A nanobody against a helical surface of an EF-hand domain-containing protein

The surface covered by this nanobody consists of two helical segments and the short loop between them, on an EF-hand domain-containing protein from the Terrabacteria group. It presents greasy leucines alongside an asparagine and acidic side chains.

Target sequence: MQIILEVPEILGEKLQQLGDRLPEALDRALRELAPAETISYQDDRQIVELLASQPSPEEILAIRPTPALQARMSQLLDRNKSGTLSAKEEVELDRYLLLEHWVRLAKAHAYKRLQTEA

Starting nanobody: QVQLQESGGGLVQAGGSLRLSCAASGNVFSIARTGWYRQAPGKERELVASILSIGSANYADSVKGRFTISRDNAKNTVYLQMNSLKPEDTAVYYCAARPFGSPPSGLRNPDSYDYWGQGTQVTVSS

The structures, and every verdict on whether a swap strengthens, weakens or maintains binding, are computed rather than measured. Numbering is sequential along each chain, not by an antibody scheme, and all swaps are in the binder.

At the start, the binder's CDR2 rests L52 and I54 against target L97, while its S56 and N58 hydrogen-bond to target N80. In CDR3, R98 forms a salt bridge with target D94, and F100 lies against target L97, L98 and H101.

1. L52T/P104G leaves predicted binding about unchanged, so the starting design remains the current lead. The smaller T52 keeps target L97 but no longer packs against target N80, to which binder S56 gains a backbone hydrogen bond. In CDR3, G104 only grazes target V91, which the proline covered. The lost packing appears dispensable or compensated.

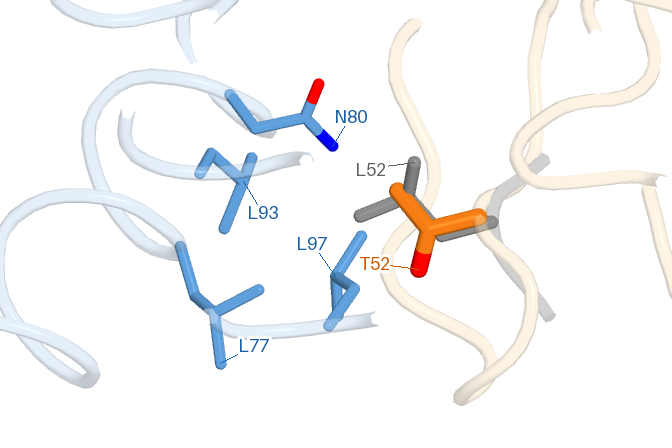
L52T beside target L77, N80, L93 and L97, with the old side chain gray, the new one orange and target residues blue. The close-ups each come from a single predicted structure, whose polar contacts are dashed; a bond that most other predictions lack is treated as absent in the text.

2. F100I/G106L scores below the current lead. The mutant cannot be placed reliably, so its contacts are unknown. Isoleucine may cover target L97, L98 and H101 less well than the aromatic ring, or leucine may crowd the spot where G106 skims target E90.

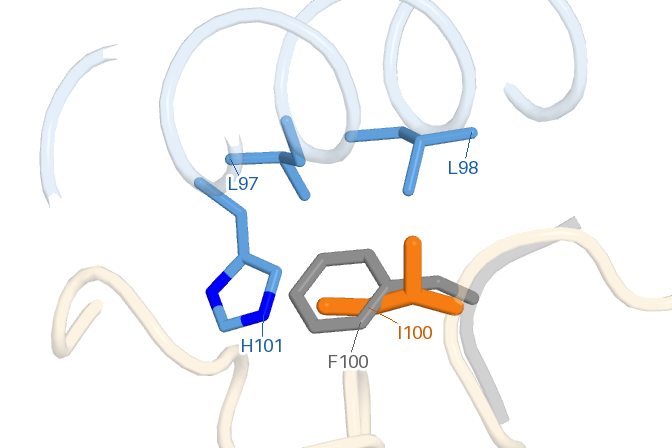
F100I laid onto the lead's pose, with target L97, L98 and H101.

3. R33T/S56T is expected to hurt binding. In the lead, R33 of CDR1 brushes target N80, L85 and D94, and S56 hydrogen-bonds to target N80. The mutant has no dependable pose, but losing a positive charge near an acid, or branching the serine, could each be costly.

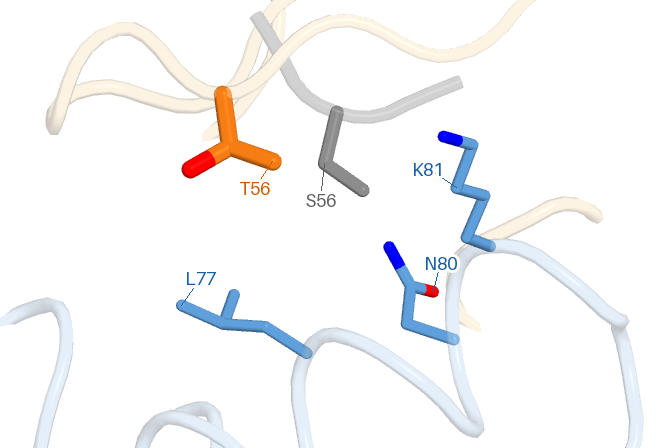
S56T with target L77, N80 and K81.

4. For R33Y/F100L, the predicted effect is negative. The swaps remove the charge near target D94 and the ring over target L97 and L98, and no clear binding mode emerges. Both positions have now figured in two setbacks, although neither has been changed alone.

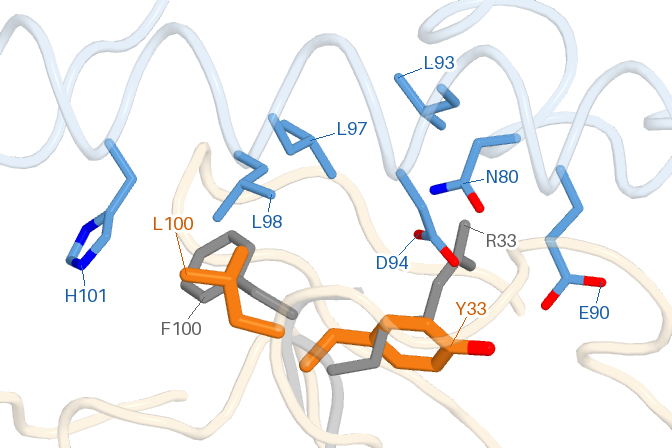
R33Y/F100L laid onto the lead's pose, with target residues including N80, D94, L97 and L98.

5. G55T/G106D is predicted to impair binding. G55 in CDR2 has no steady target partner, and the mutant's placement is uncertain. Glycine allows backbone turns that other residues resist, so either swap could distort its loop. Aspartate might also be repelled by target E90.

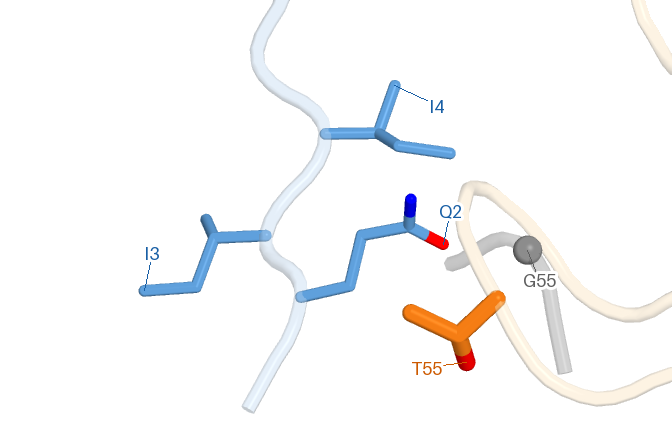
G55T laid onto the lead's pose, with target Q2, I3 and I4.

6. I54Y/G106V scores below the lead. I54 ordinarily nestles against target L77 and L97, a good match for an aliphatic side chain. Tyrosine may be too bulky there, but with no trustworthy pose, the loss of glycine is an equally plausible cause.

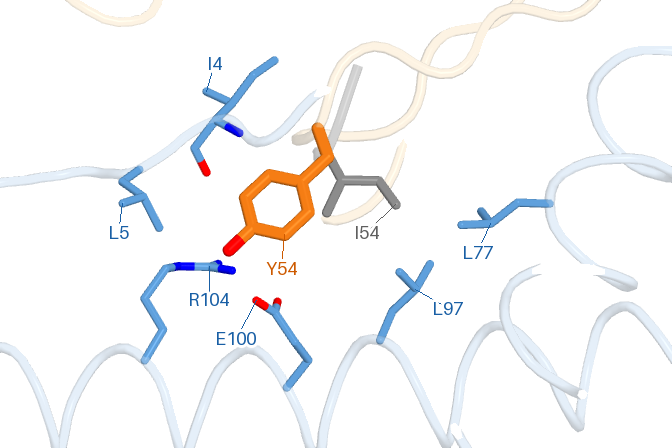
I54Y laid onto the lead's pose, with target residues including L77, L97 and E100.

7. A57T/Y113G has a negative predicted effect. A57 in CDR2 only brushes target N80 and K81, Y113 in CDR3 makes no lasting target contact, and the mutant's position is unresolved. The contacts do not explain this result.

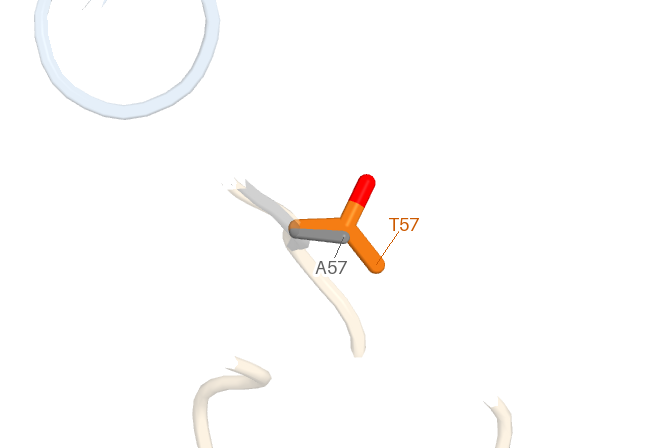
A57T laid onto the lead's pose, with no target residue near enough to draw.

8. I54L/G106D is expected to hurt. Leucine preserves the greasy character facing target L77 and L97, yet no reliable complex results. Its different branching could matter, though suspicion also falls on the recurring replacement of binder G106.

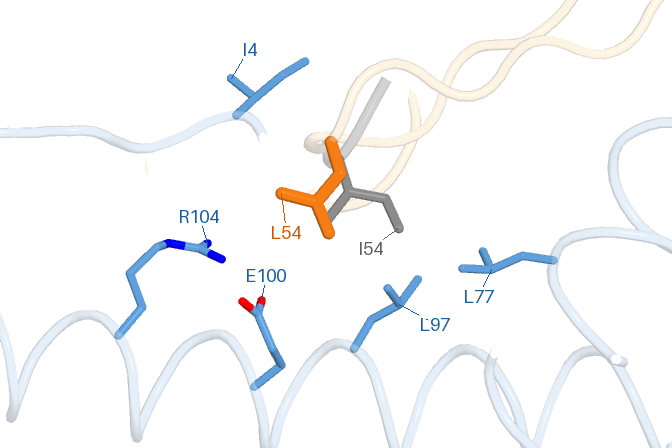
I54L laid onto the lead's pose, with target residues including L77, L97 and E100.

9. N58L/G106S is predicted to impair binding. Leucine's side chain cannot reproduce the hydrogen bond from N58 to the backbone of target N80, and the mutant's pose is uncertain. Even small serine now joins the unfavorable replacements for G106, suggesting a need for glycine, though a second swap is always present.

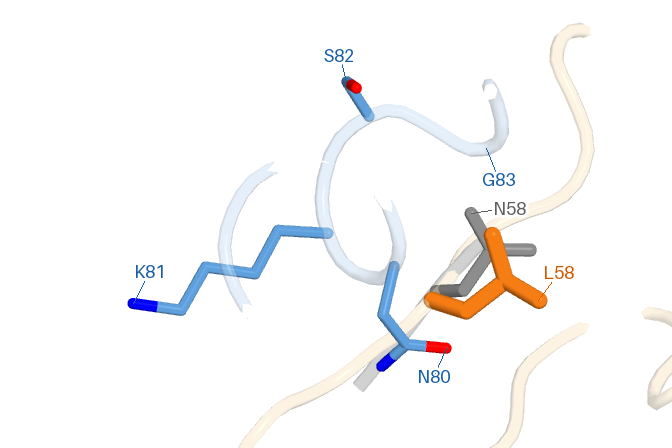
N58L with target N80, K81, S82 and G83.

10. P99L/L107F scores above the starting design and becomes the current lead. In CDR3, F107 retains the backbone hydrogen bond to target E90 and adds packing against that residue. Position 99 has no steady target contact before or after. The broader aromatic surface is a plausible source of the gain, but removing proline could also reshape the loop.

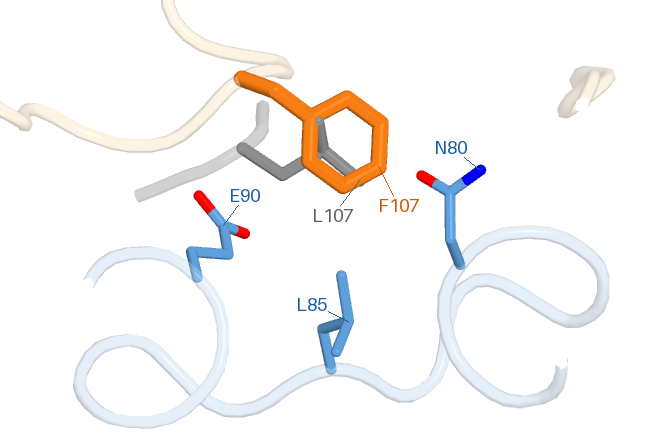
L107F with target N80, L85 and E90.

11. L52I/P104S is predicted to improve binding, and both swaps are carried forward. I52 keeps the leucine's contact with target L97. Where proline rested on target V91, S104 sits against target A87 and E90 and hydrogen-bonds to the latter. The pose shifts: binder R33 gains a salt bridge to target E90, binder R98 packs against the same glutamate, and binder S56 adds a backbone hydrogen bond to target N80. Binder F100 and F107 lose their packing on target H101 and E90, respectively. The richer polar network probably outweighs these losses, though neither swap is tested alone.

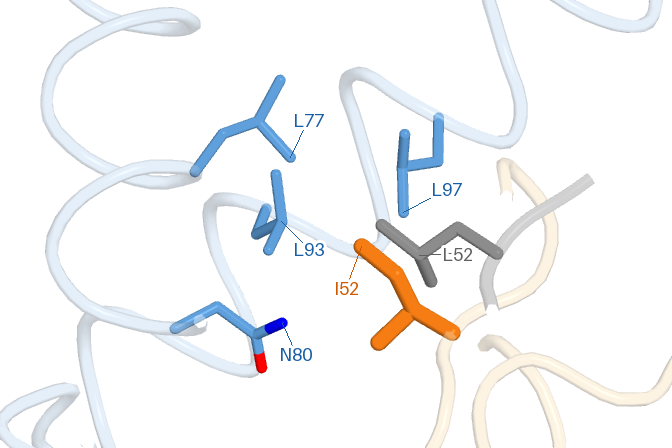
L52I with target L77, N80, L93 and L97.

12. S102T/S104G scores far below the current lead. G104 loses the hydrogen bond to target E90 and the packing around it, while T102 gives up faint contacts with target V91 and D94. Binder R98, F100 and F107 lose packing on target E90, D94 and G83, respectively. New contacts of binder F29 with target H101 and binder F107 with target E90 evidently fail to compensate. Glycine was tolerated in mutant 1, perhaps because the proline it replaced had no hydrogen bond to lose.

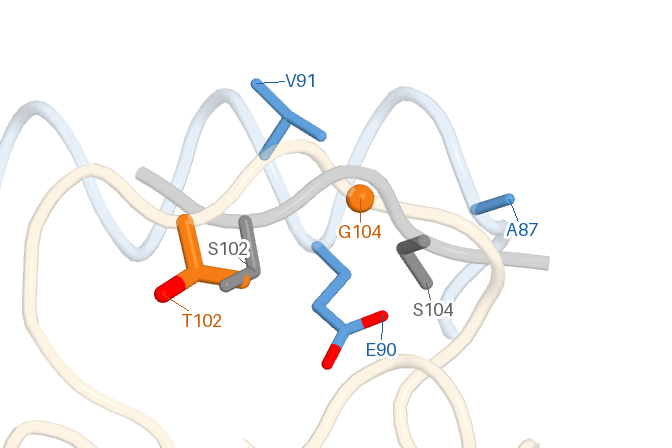
S102T/S104G with target A87, E90 and V91.

13. For S102P/F107I, the predicted effect is strongly negative. In the lead, F107 lies on G83 and L85 of the target's loop, where a flat ring may fit better than a branched chain. Proline could also bend CDR3 unfavorably, and the mutant gives no credible pose to separate these ideas.

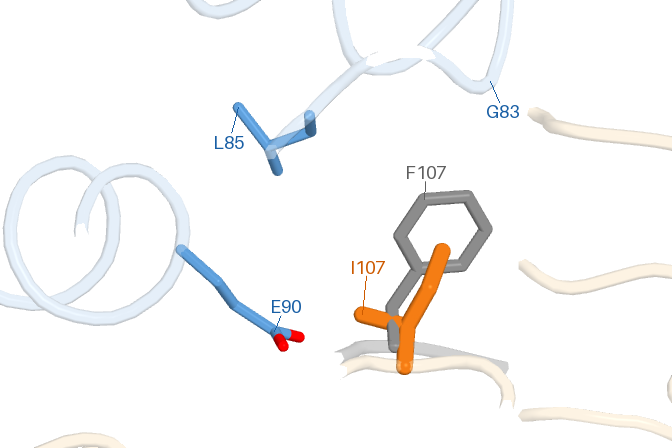
F107I laid onto the lead's pose, with target G83, L85 and E90.

14. A57T/R98Y is expected to hurt severely. R98 forms salt bridges with target E90 and D94, which neutral tyrosine cannot replace. That loss is a likely cause, but the mutant cannot be positioned with confidence, and A57T also appeared in unfavorable mutant 7.

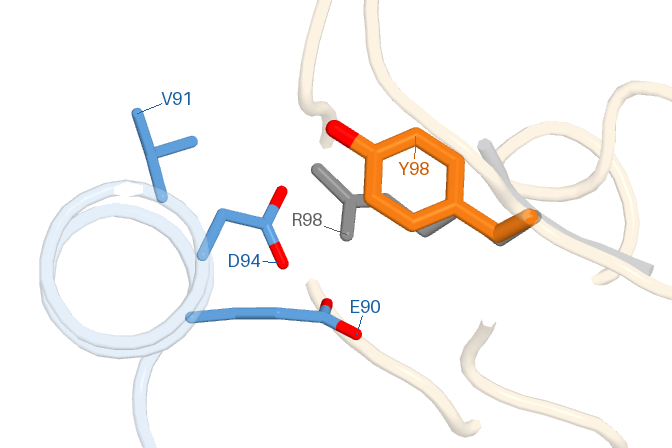
R98Y laid onto the lead's pose, with target E90, V91 and D94.

15. N58L/L99I is predicted to impair binding greatly. In the lead, N58 hydrogen-bonds to target N80, including its backbone, and leans on target K81, whereas L99 merely skims target D94. The new contacts are undetermined, but the result agrees with mutant 9 in suggesting that the amide matters.

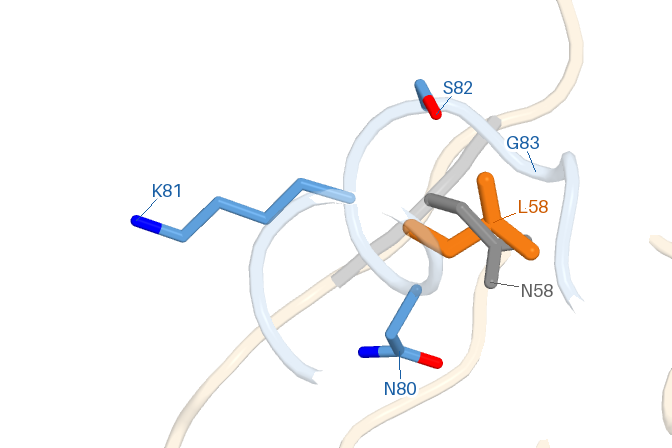
N58L with target N80, K81, S82 and G83.

16. S53T/R108G is expected to help and becomes the current lead. T53 in CDR2, like the serine, only grazes target L97. G108 in CDR3 gives up the arginine's packing and hydrogen bond to target G83, and binder S56 loses its backbone hydrogen bond to target N80. These contacts do not account for the gain.

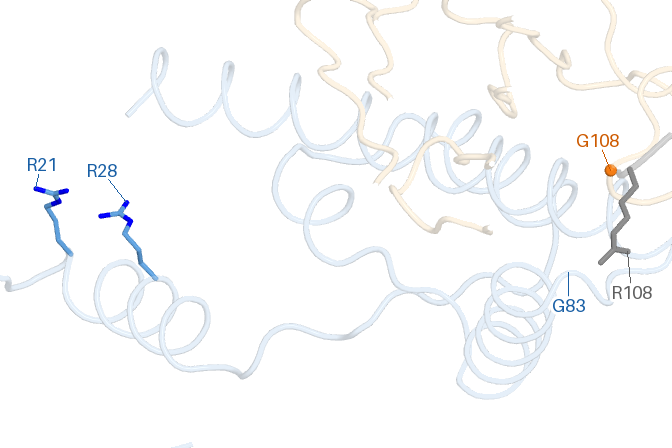
R108G with target R21, R28 and G83.

The best design overall carries L52I/S53T/P99L/P104S/L107F/R108G. It scores far above the start in predicted binding, and its interface is modelled with moderate confidence.

Final nanobody: QVQLQESGGGLVQAGGSLRLSCAASGNVFSIARTGWYRQAPGKERELVASIITIGSANYADSVKGRFTISRDNAKNTVYLQMNSLKPEDTAVYYCAARLFGSPSSGFGNPDSYDYWGQGTQVTVSS

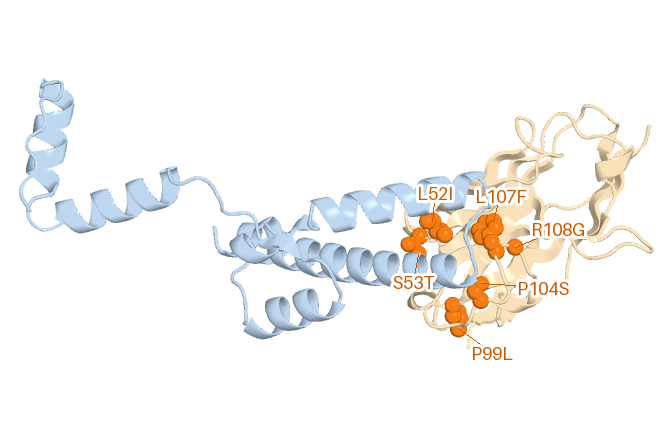
The final complex, with the target pale blue, the binder pale orange and side chains that differ from the start as orange spheres.

Against this target, the predictions favor a binder that surrounds the acids with polar partners and covers the leucines with nonpolar ones. Binder R33 and R98 supply positive charge to target E90, the latter also reaching target D94, and S104 adds a small hydrogen-bonding group. Aliphatic I52 and I54 and aromatic F100 cover the patch around target L97, while aromatic F107 covers target G83 and L85. Small polar S56 and N58 hold target N80 and the adjoining backbone.

Because the swaps come in pairs, single-position lessons remain inferences. The predictions argue against removing the arginines at binder positions 33 and 98, trading the rings at 100 and 107 for aliphatic chains, or giving up the hydrogen bonds at 58 and 104. They also favor keeping isoleucine at 54 and glycine at 106, even though that glycine scarcely meets the target.